The target was the core-binding domain of the tyrosine recombinase XerD from Vibrio vulnificus.

Target sequence: MQDFGYVEQFLDAMWMERGLAENTLASYRNDLMKLLQWMEANHYRLDFISLSGLQQYQSYLVDQDYKQTSRARMLSAIRRLFQYLH

Starting nanobody, numbered sequentially along its chain: EVQLVESGGGLVQAGGSLRLSCAASGFISDILVTDWYRQAPGKQRVVVASITILGGGTYSNSVKGRFTISRDNAKNTVYLQMNSLKPEDTAVYYCAALAVSVAQPAFVVYWGQGTQVTVSS

Predicted structure:
Amino acid sequence: MQDFGYVEQFLDAMWMERGLAENTLASYRNDLMKLLQWMEANHYRLDFISLSGLQQYQSYLVDQDYKQTSRARMLSAIRRLFQYLH
Amino acid sequence: EVQLVESGGGLVQAGGSLRLSCAASGFISDILVTDWYRQAPGKQRVVVASITILGGGTYSNSVKGRFTISRDNAKNTVYLQMNSLKPEDTAVYYCAALAVSVAQPAFVVYWGQGTQVTVSS
């Protein structure tokens, strides 16, 4: 419900406060939308996803044959979002 | 690297209260979520409470209404307030943090060493 709003707030903050390039913001949006789509399909929300839920997402990315470099980029985007929301 | 240190355990009578602390140091900005677990003698370690990225708490059914997880960002510390303690709450309590390192982006779990809680009748 509100999870997309949190991602938009994060992207706006990165644009306003850090001056990130449009390509970098687009990359973050793409990576984070994949997380949110997976979370919705698996009945998670940002306001209650746990340690085990996030580990489950990492296993899902491996199961979908994402390359290590893509997974690293995706996890780095998640780290930045969570740092923002913290 | 992240280091976690638990404190605040001890001996308490049933019905009493304790507050556990989980102090984080090192690369604390890498931490995404922090949980409290407990392990009773001869049993598996199980989750009792999680603090979410939004600062709310989730709880196992056995502790709902009695335990409250909270966070003090200025002190890099997560707390577990335990009220209405029962002998069944006797266990070693561990905090665990899930983090993402910049150098090796993967989810990594860090554990504290544990703090003993003993609830007597």

All structures and binding effects described here were computed, not measured.

The first mutant changed threonine 52 to asparagine, with essentially no effect on affinity expected. Both residues lay against the target's Asp47 and Phe48 from this CDR2 position. Asparagine added a hydrogen bond to the Asp47 backbone, perhaps only repaying the cost of shedding water. The starting design remained the parent.

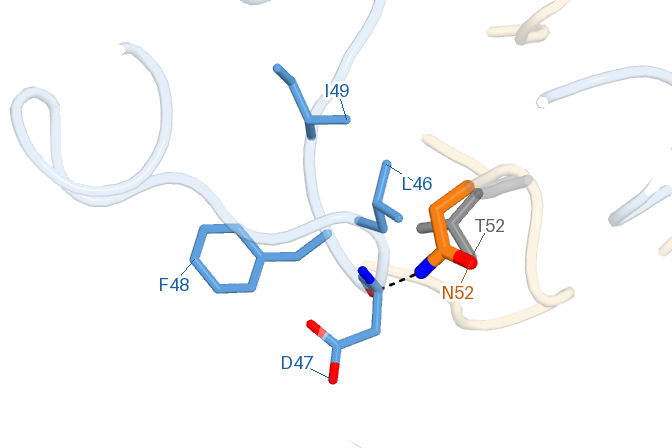
Threonine 52 to asparagine beside target Asp47 and Phe48, with the old side chain gray, the new one orange and target residues blue. The close-ups each come from a single predicted structure, whose polar contacts are dashed; only those that persist from model to model count as bonds in the text.

Changing valine 100 to phenylalanine in CDR3 pushed predicted binding upward. Valine had touched the target's Leu75 and Arg79; the ring also reached Ser76, probably covering this helix more fully. Elsewhere, the binder gained contacts with target Gln55, Gln68 and Ile78, although its Val102 left Arg79. This mutant became the parent.

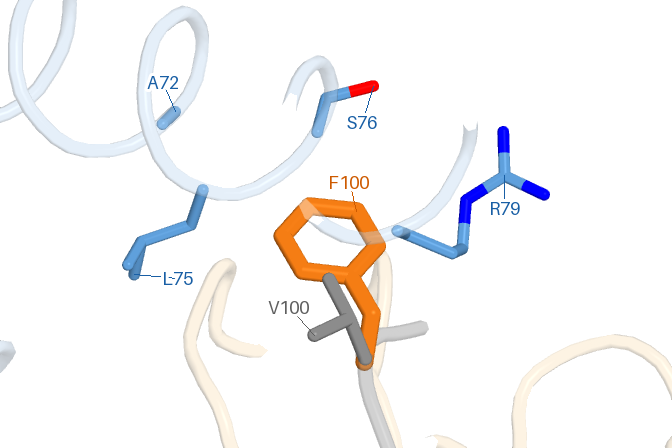
Valine 100 to phenylalanine beside target Leu75, Ser76 and Arg79.

The leucine 98 to aspartate mutant fell far short of the parent in modelled binding. This CDR3 leucine had rested on the target's Leu51, Leu54 and Gln55. The mutant could not be placed reliably, so its contacts were unknown, but burying a charge against leucines would likely be costly.

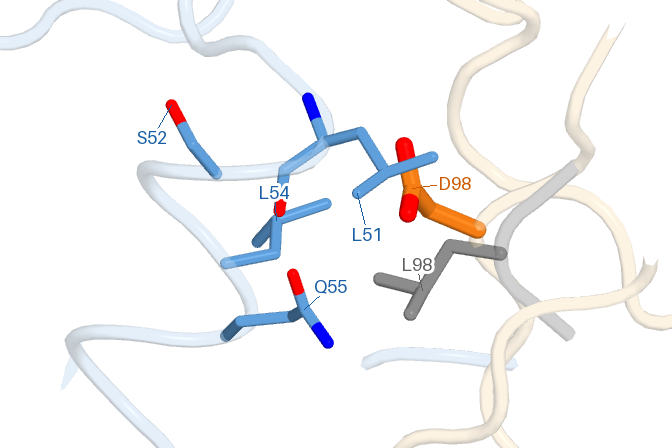
Leucine 98 to aspartate, overlaid on the parent's pose beside target Leu51, Leu54 and Gln55.

Setting isoleucine 53 to valine against the parent gave the predicted advantage to the mutant. The shorter CDR2 side chain stayed on the target's Phe82 and His86 but gave up Leu85. Contacts alone did not explain the gain, though valine may have fitted with less strain. The mutation was carried forward.

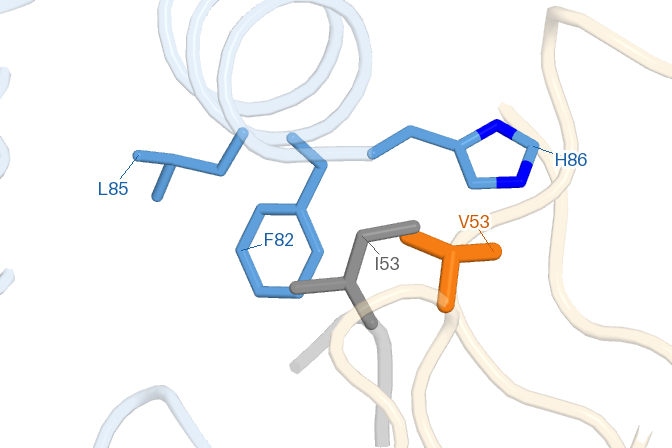
Isoleucine 53 to valine beside target Phe82, Leu85 and His86.

The thing to know about glycine 56 to tyrosine with alanine 97 to tryptophan is that the pair greatly weakened the computed interaction. In CDR2, glycine's backbone hydrogen bond to target Asp47 gave way to simple packing. In CDR3, tryptophan only grazed target Leu51, as alanine had, while binder Leu32 and Leu98 lost target Leu54 and Gln55, respectively. Neither mutation could be blamed alone.

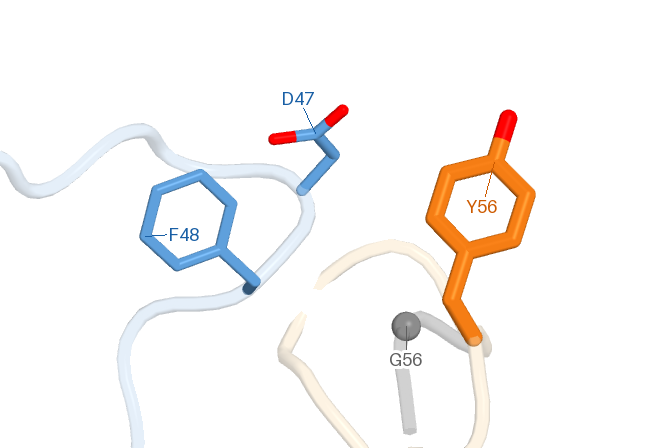
Glycine 56 to tyrosine beside target Asp47 and Phe48.

The alanine 96 to arginine mutant was predicted to engage the target far less strongly than the parent. At the base of CDR3, arginine pressed on target Leu51, which alanine had scarcely reached. However, hydrogen bonds to target Gln83 and His86 disappeared, as did binder Thr58's contact with target Phe48, suggesting that the long, charged side chain disturbed the wider fit.

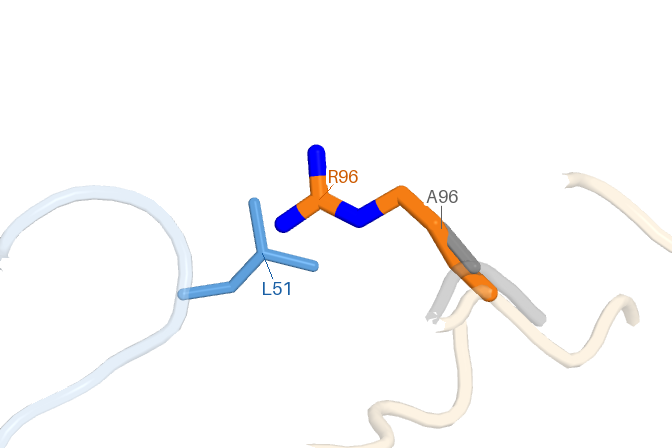
Alanine 96 to arginine beside target Leu51.

The expected effect of phenylalanine 107 to leucine on affinity was severely detrimental. The CDR3 ring had nestled among the target's Leu54, Gln58, Leu75 and Ile78. Leucine kept the backbone hydrogen bond to Gln58 but missed Leu75 and Ile78. Binder Phe100 traded target Ser76 for Ile78, and hydrogen bonds to target Gln83 and His86 were lost. This version of the loop apparently adapted poorly to the smaller residue.

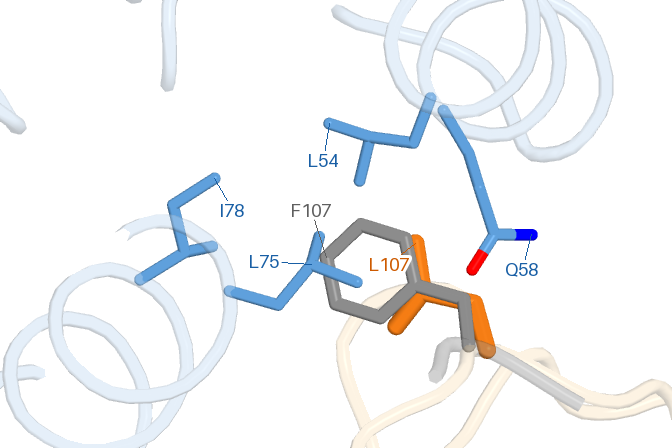
Phenylalanine 107 to leucine beside target Leu54, Gln58, Leu75 and Ile78.

Basically, proline 105 to glycine with phenylalanine 107 to leucine moved predicted binding nowhere, and the parent stayed. Glycine gave up proline's backbone hydrogen bond to target Gln68 and its packing on Ala72, but the binder's Leu107 now reached target Leu75. Since leucine alone had been so damaging, glycine appeared to compensate, perhaps by letting CDR3 bend into place.

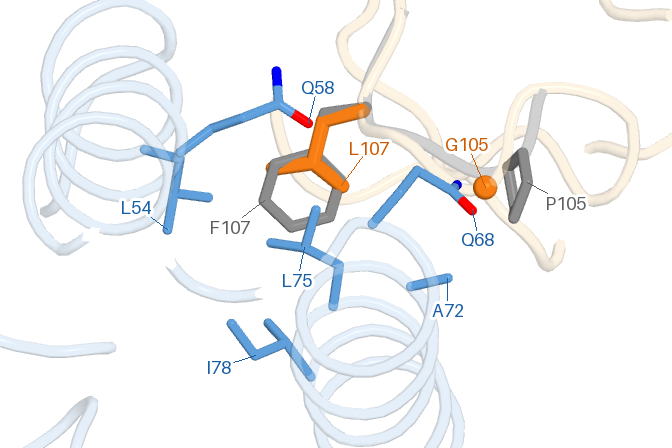
Proline 105 to glycine and phenylalanine 107 to leucine beside target Gln58, Gln68, Ala72 and Leu75.

The glycine 56 to alanine mutant paralleled the parent in modelled binding. Alanine lost the backbone hydrogen bond to target Asp47 and merely brushed that residue, so the bond seemed dispensable.

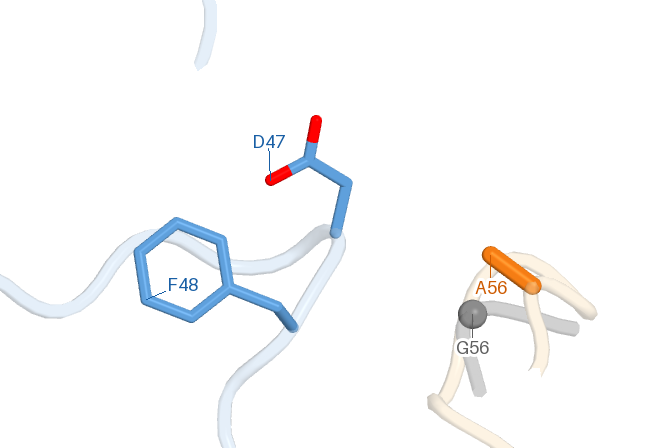
Glycine 56 to alanine beside target Asp47 and Phe48.

Comparing valine 33 to histidine with the parent gave the predicted advantage to the parent. This CDR1 valine had touched the target's Ser50 and Leu51. Histidine added target Leu54 and a hydrogen bond to the Ile49 backbone, but binder Leu32, Thr58 and Val109 all lost packing. A polar ring probably sat awkwardly on this oily patch.

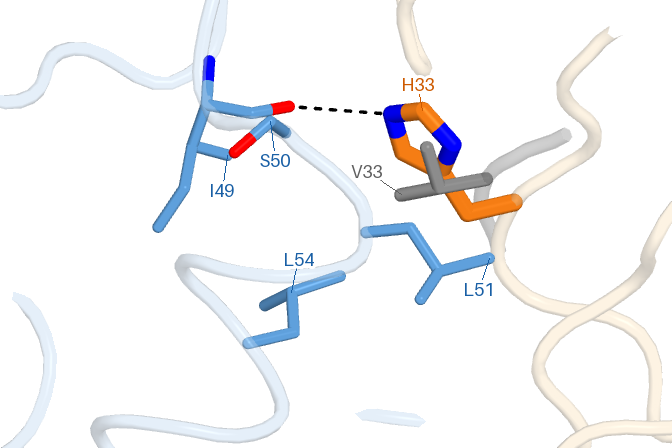
Valine 33 to histidine beside target Ile49, Ser50, Leu51 and Leu54.

The main point about alanine 97 to tyrosine is that it weakened the modelled interaction. Like alanine, tyrosine hardly met target Leu51, while binder Leu32 and Leu98 lost target Leu54 and Gln55. The same losses had accompanied tryptophan here, suggesting that bulk at this position displaced its neighbours.

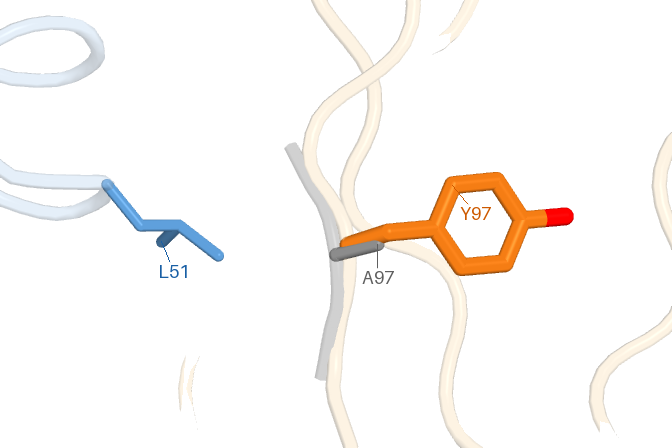
Alanine 97 to tyrosine beside target Leu51.

The valine 33 to leucine mutant was computed to engage the target about as strongly as the parent, and was not kept. Leucine retained target Ser50 and Leu51 and added Leu54 and Phe82, but binder Ser29 lost its backbone hydrogen bond to target Gln83. Compared with histidine, extra nonpolar bulk seemed easier to accommodate.

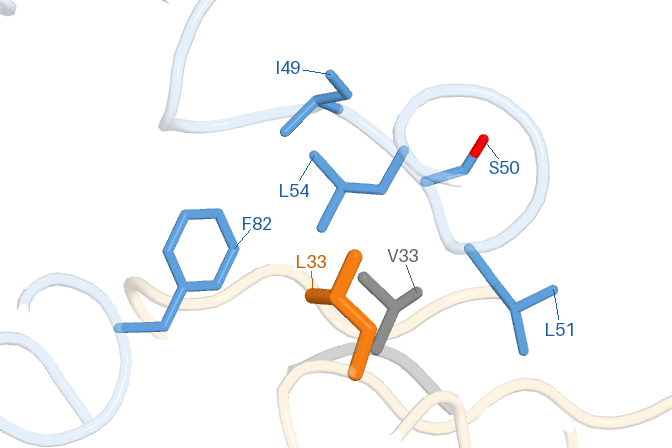
Valine 33 to leucine beside target Ser50, Leu51, Leu54 and Phe82.

The predicted effect of valine 102 to glutamate with proline 105 to glycine was beneficial. Valine had lacked a steady partner, whereas glutamate formed a salt bridge from CDR3 to target Arg79. Glycine again loosened the hold on target Gln68 and Ala72. The charge pairing was a plausible cause, but loop flexibility could also have helped, and neither mutation was tested alone. Both passed into the parent.

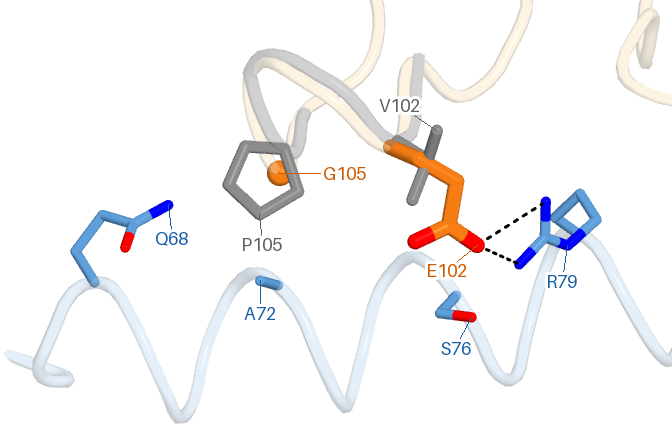
Valine 102 to glutamate and proline 105 to glycine beside target Gln68, Ala72 and Arg79.

Together, phenylalanine 100 to glutamate and phenylalanine 107 to lysine pushed predicted binding sharply downward. Glutamate made a salt bridge to target Arg79, and lysine a backbone hydrogen bond to it, but the rings' packing around target Leu54, Leu75 and Ile78 vanished and the binder shifted. Polar links apparently could not replace that hydrophobic cover.

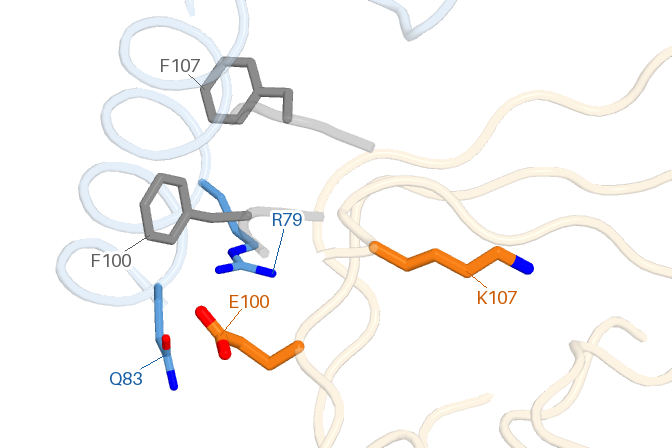
Phenylalanine 100 to glutamate and phenylalanine 107 to lysine beside target Arg79 and Gln83, with the parent overlaid on the mutant's pose.

The aspartate 30 to glutamate mutant roughly matched the parent in computed binding. The longer CDR1 side chain kept the salt bridge to target Arg79 and lay against it, while dropping a hydrogen bond to target Gln83. The shared negative charge probably made the acids interchangeable, and aspartate stayed.

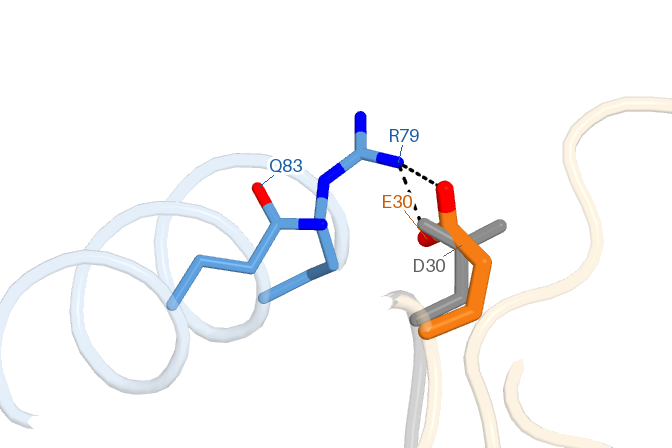
Aspartate 30 to glutamate beside target Arg79 and Gln83.

Weighing leucine 98 to serine against the parent left the parent far ahead in predicted binding. Leucine had covered target Leu51 and Leu54, whereas serine reached only Leu51, and binder Leu32 came away from target Ile78 and Arg79. Alongside the aspartate result, this pointed to a need for a sizeable nonpolar residue.

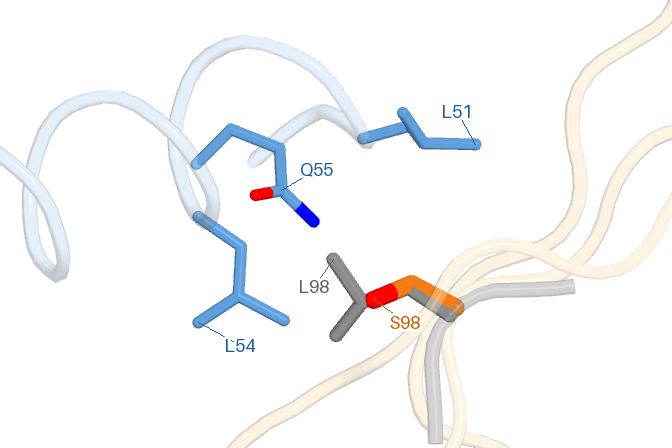
Leucine 98 to serine beside target Leu51, Leu54 and Gln55.

What mattered about valine 53 to tyrosine with valine 109 to leucine was that the pair weakened the predicted interaction. Tyrosine exchanged target Phe82 and His86 for Leu46 and Leu85, while leucine in CDR3 kept valine's contact with target Leu51. Other binder residues gained some packing and lost some. The ring may have been too large for its site, but the mutations were not separated.

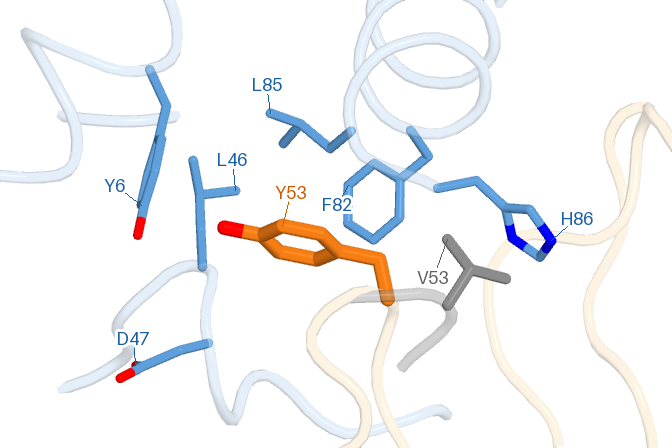
Valine 53 to tyrosine beside target Leu46, Phe82, Leu85 and His86.

The best design combined isoleucine 53 to valine, valine 100 to phenylalanine, valine 102 to glutamate and proline 105 to glycine. Its predicted binding was far better than the starting design's, and its interface was modelled with confidence.

Final sequence: EVQLVESGGGLVQAGGSLRLSCAASGFISDILVTDWYRQAPGKQRVVVASITVLGGGTYSNSVKGRFTISRDNAKNTVYLQMNSLKPEDTAVYYCAALAFSEAQGAFVVYWGQGTQVTVSS

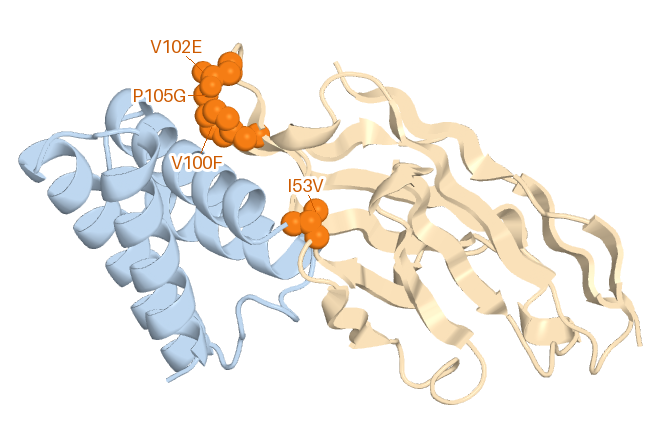
The final complex, with the target pale blue, the binder pale orange and side chains that differ from the start as orange spheres.

Above all, the predictions favored hydrophobic cover for the target's helices. The binder's Leu98 lay on target Leu51 and Leu54, its Phe107 on Leu54, Leu75 and Ile78, and its Phe100 along Leu75, Ser76 and Arg79. Binder Leu32, never varied, adjoined this core, with valine or leucine acceptable at position 33. Around it, the favored design placed a compact valine at 53 against target Phe82 and His86, and acids at 30 and 102 beside target Arg79, accompanied by glycine at 105.

The predictions disfavored polar or charged residues at binder position 98, charges replacing both aromatic rings, and leucine at 107 while proline remained at 105. They also argued against arginine at 96, histidine at 33, large rings at 97 and possibly tyrosine at 53. A new hydrogen bond or salt bridge tended not to pay when it came at the expense of the central packing.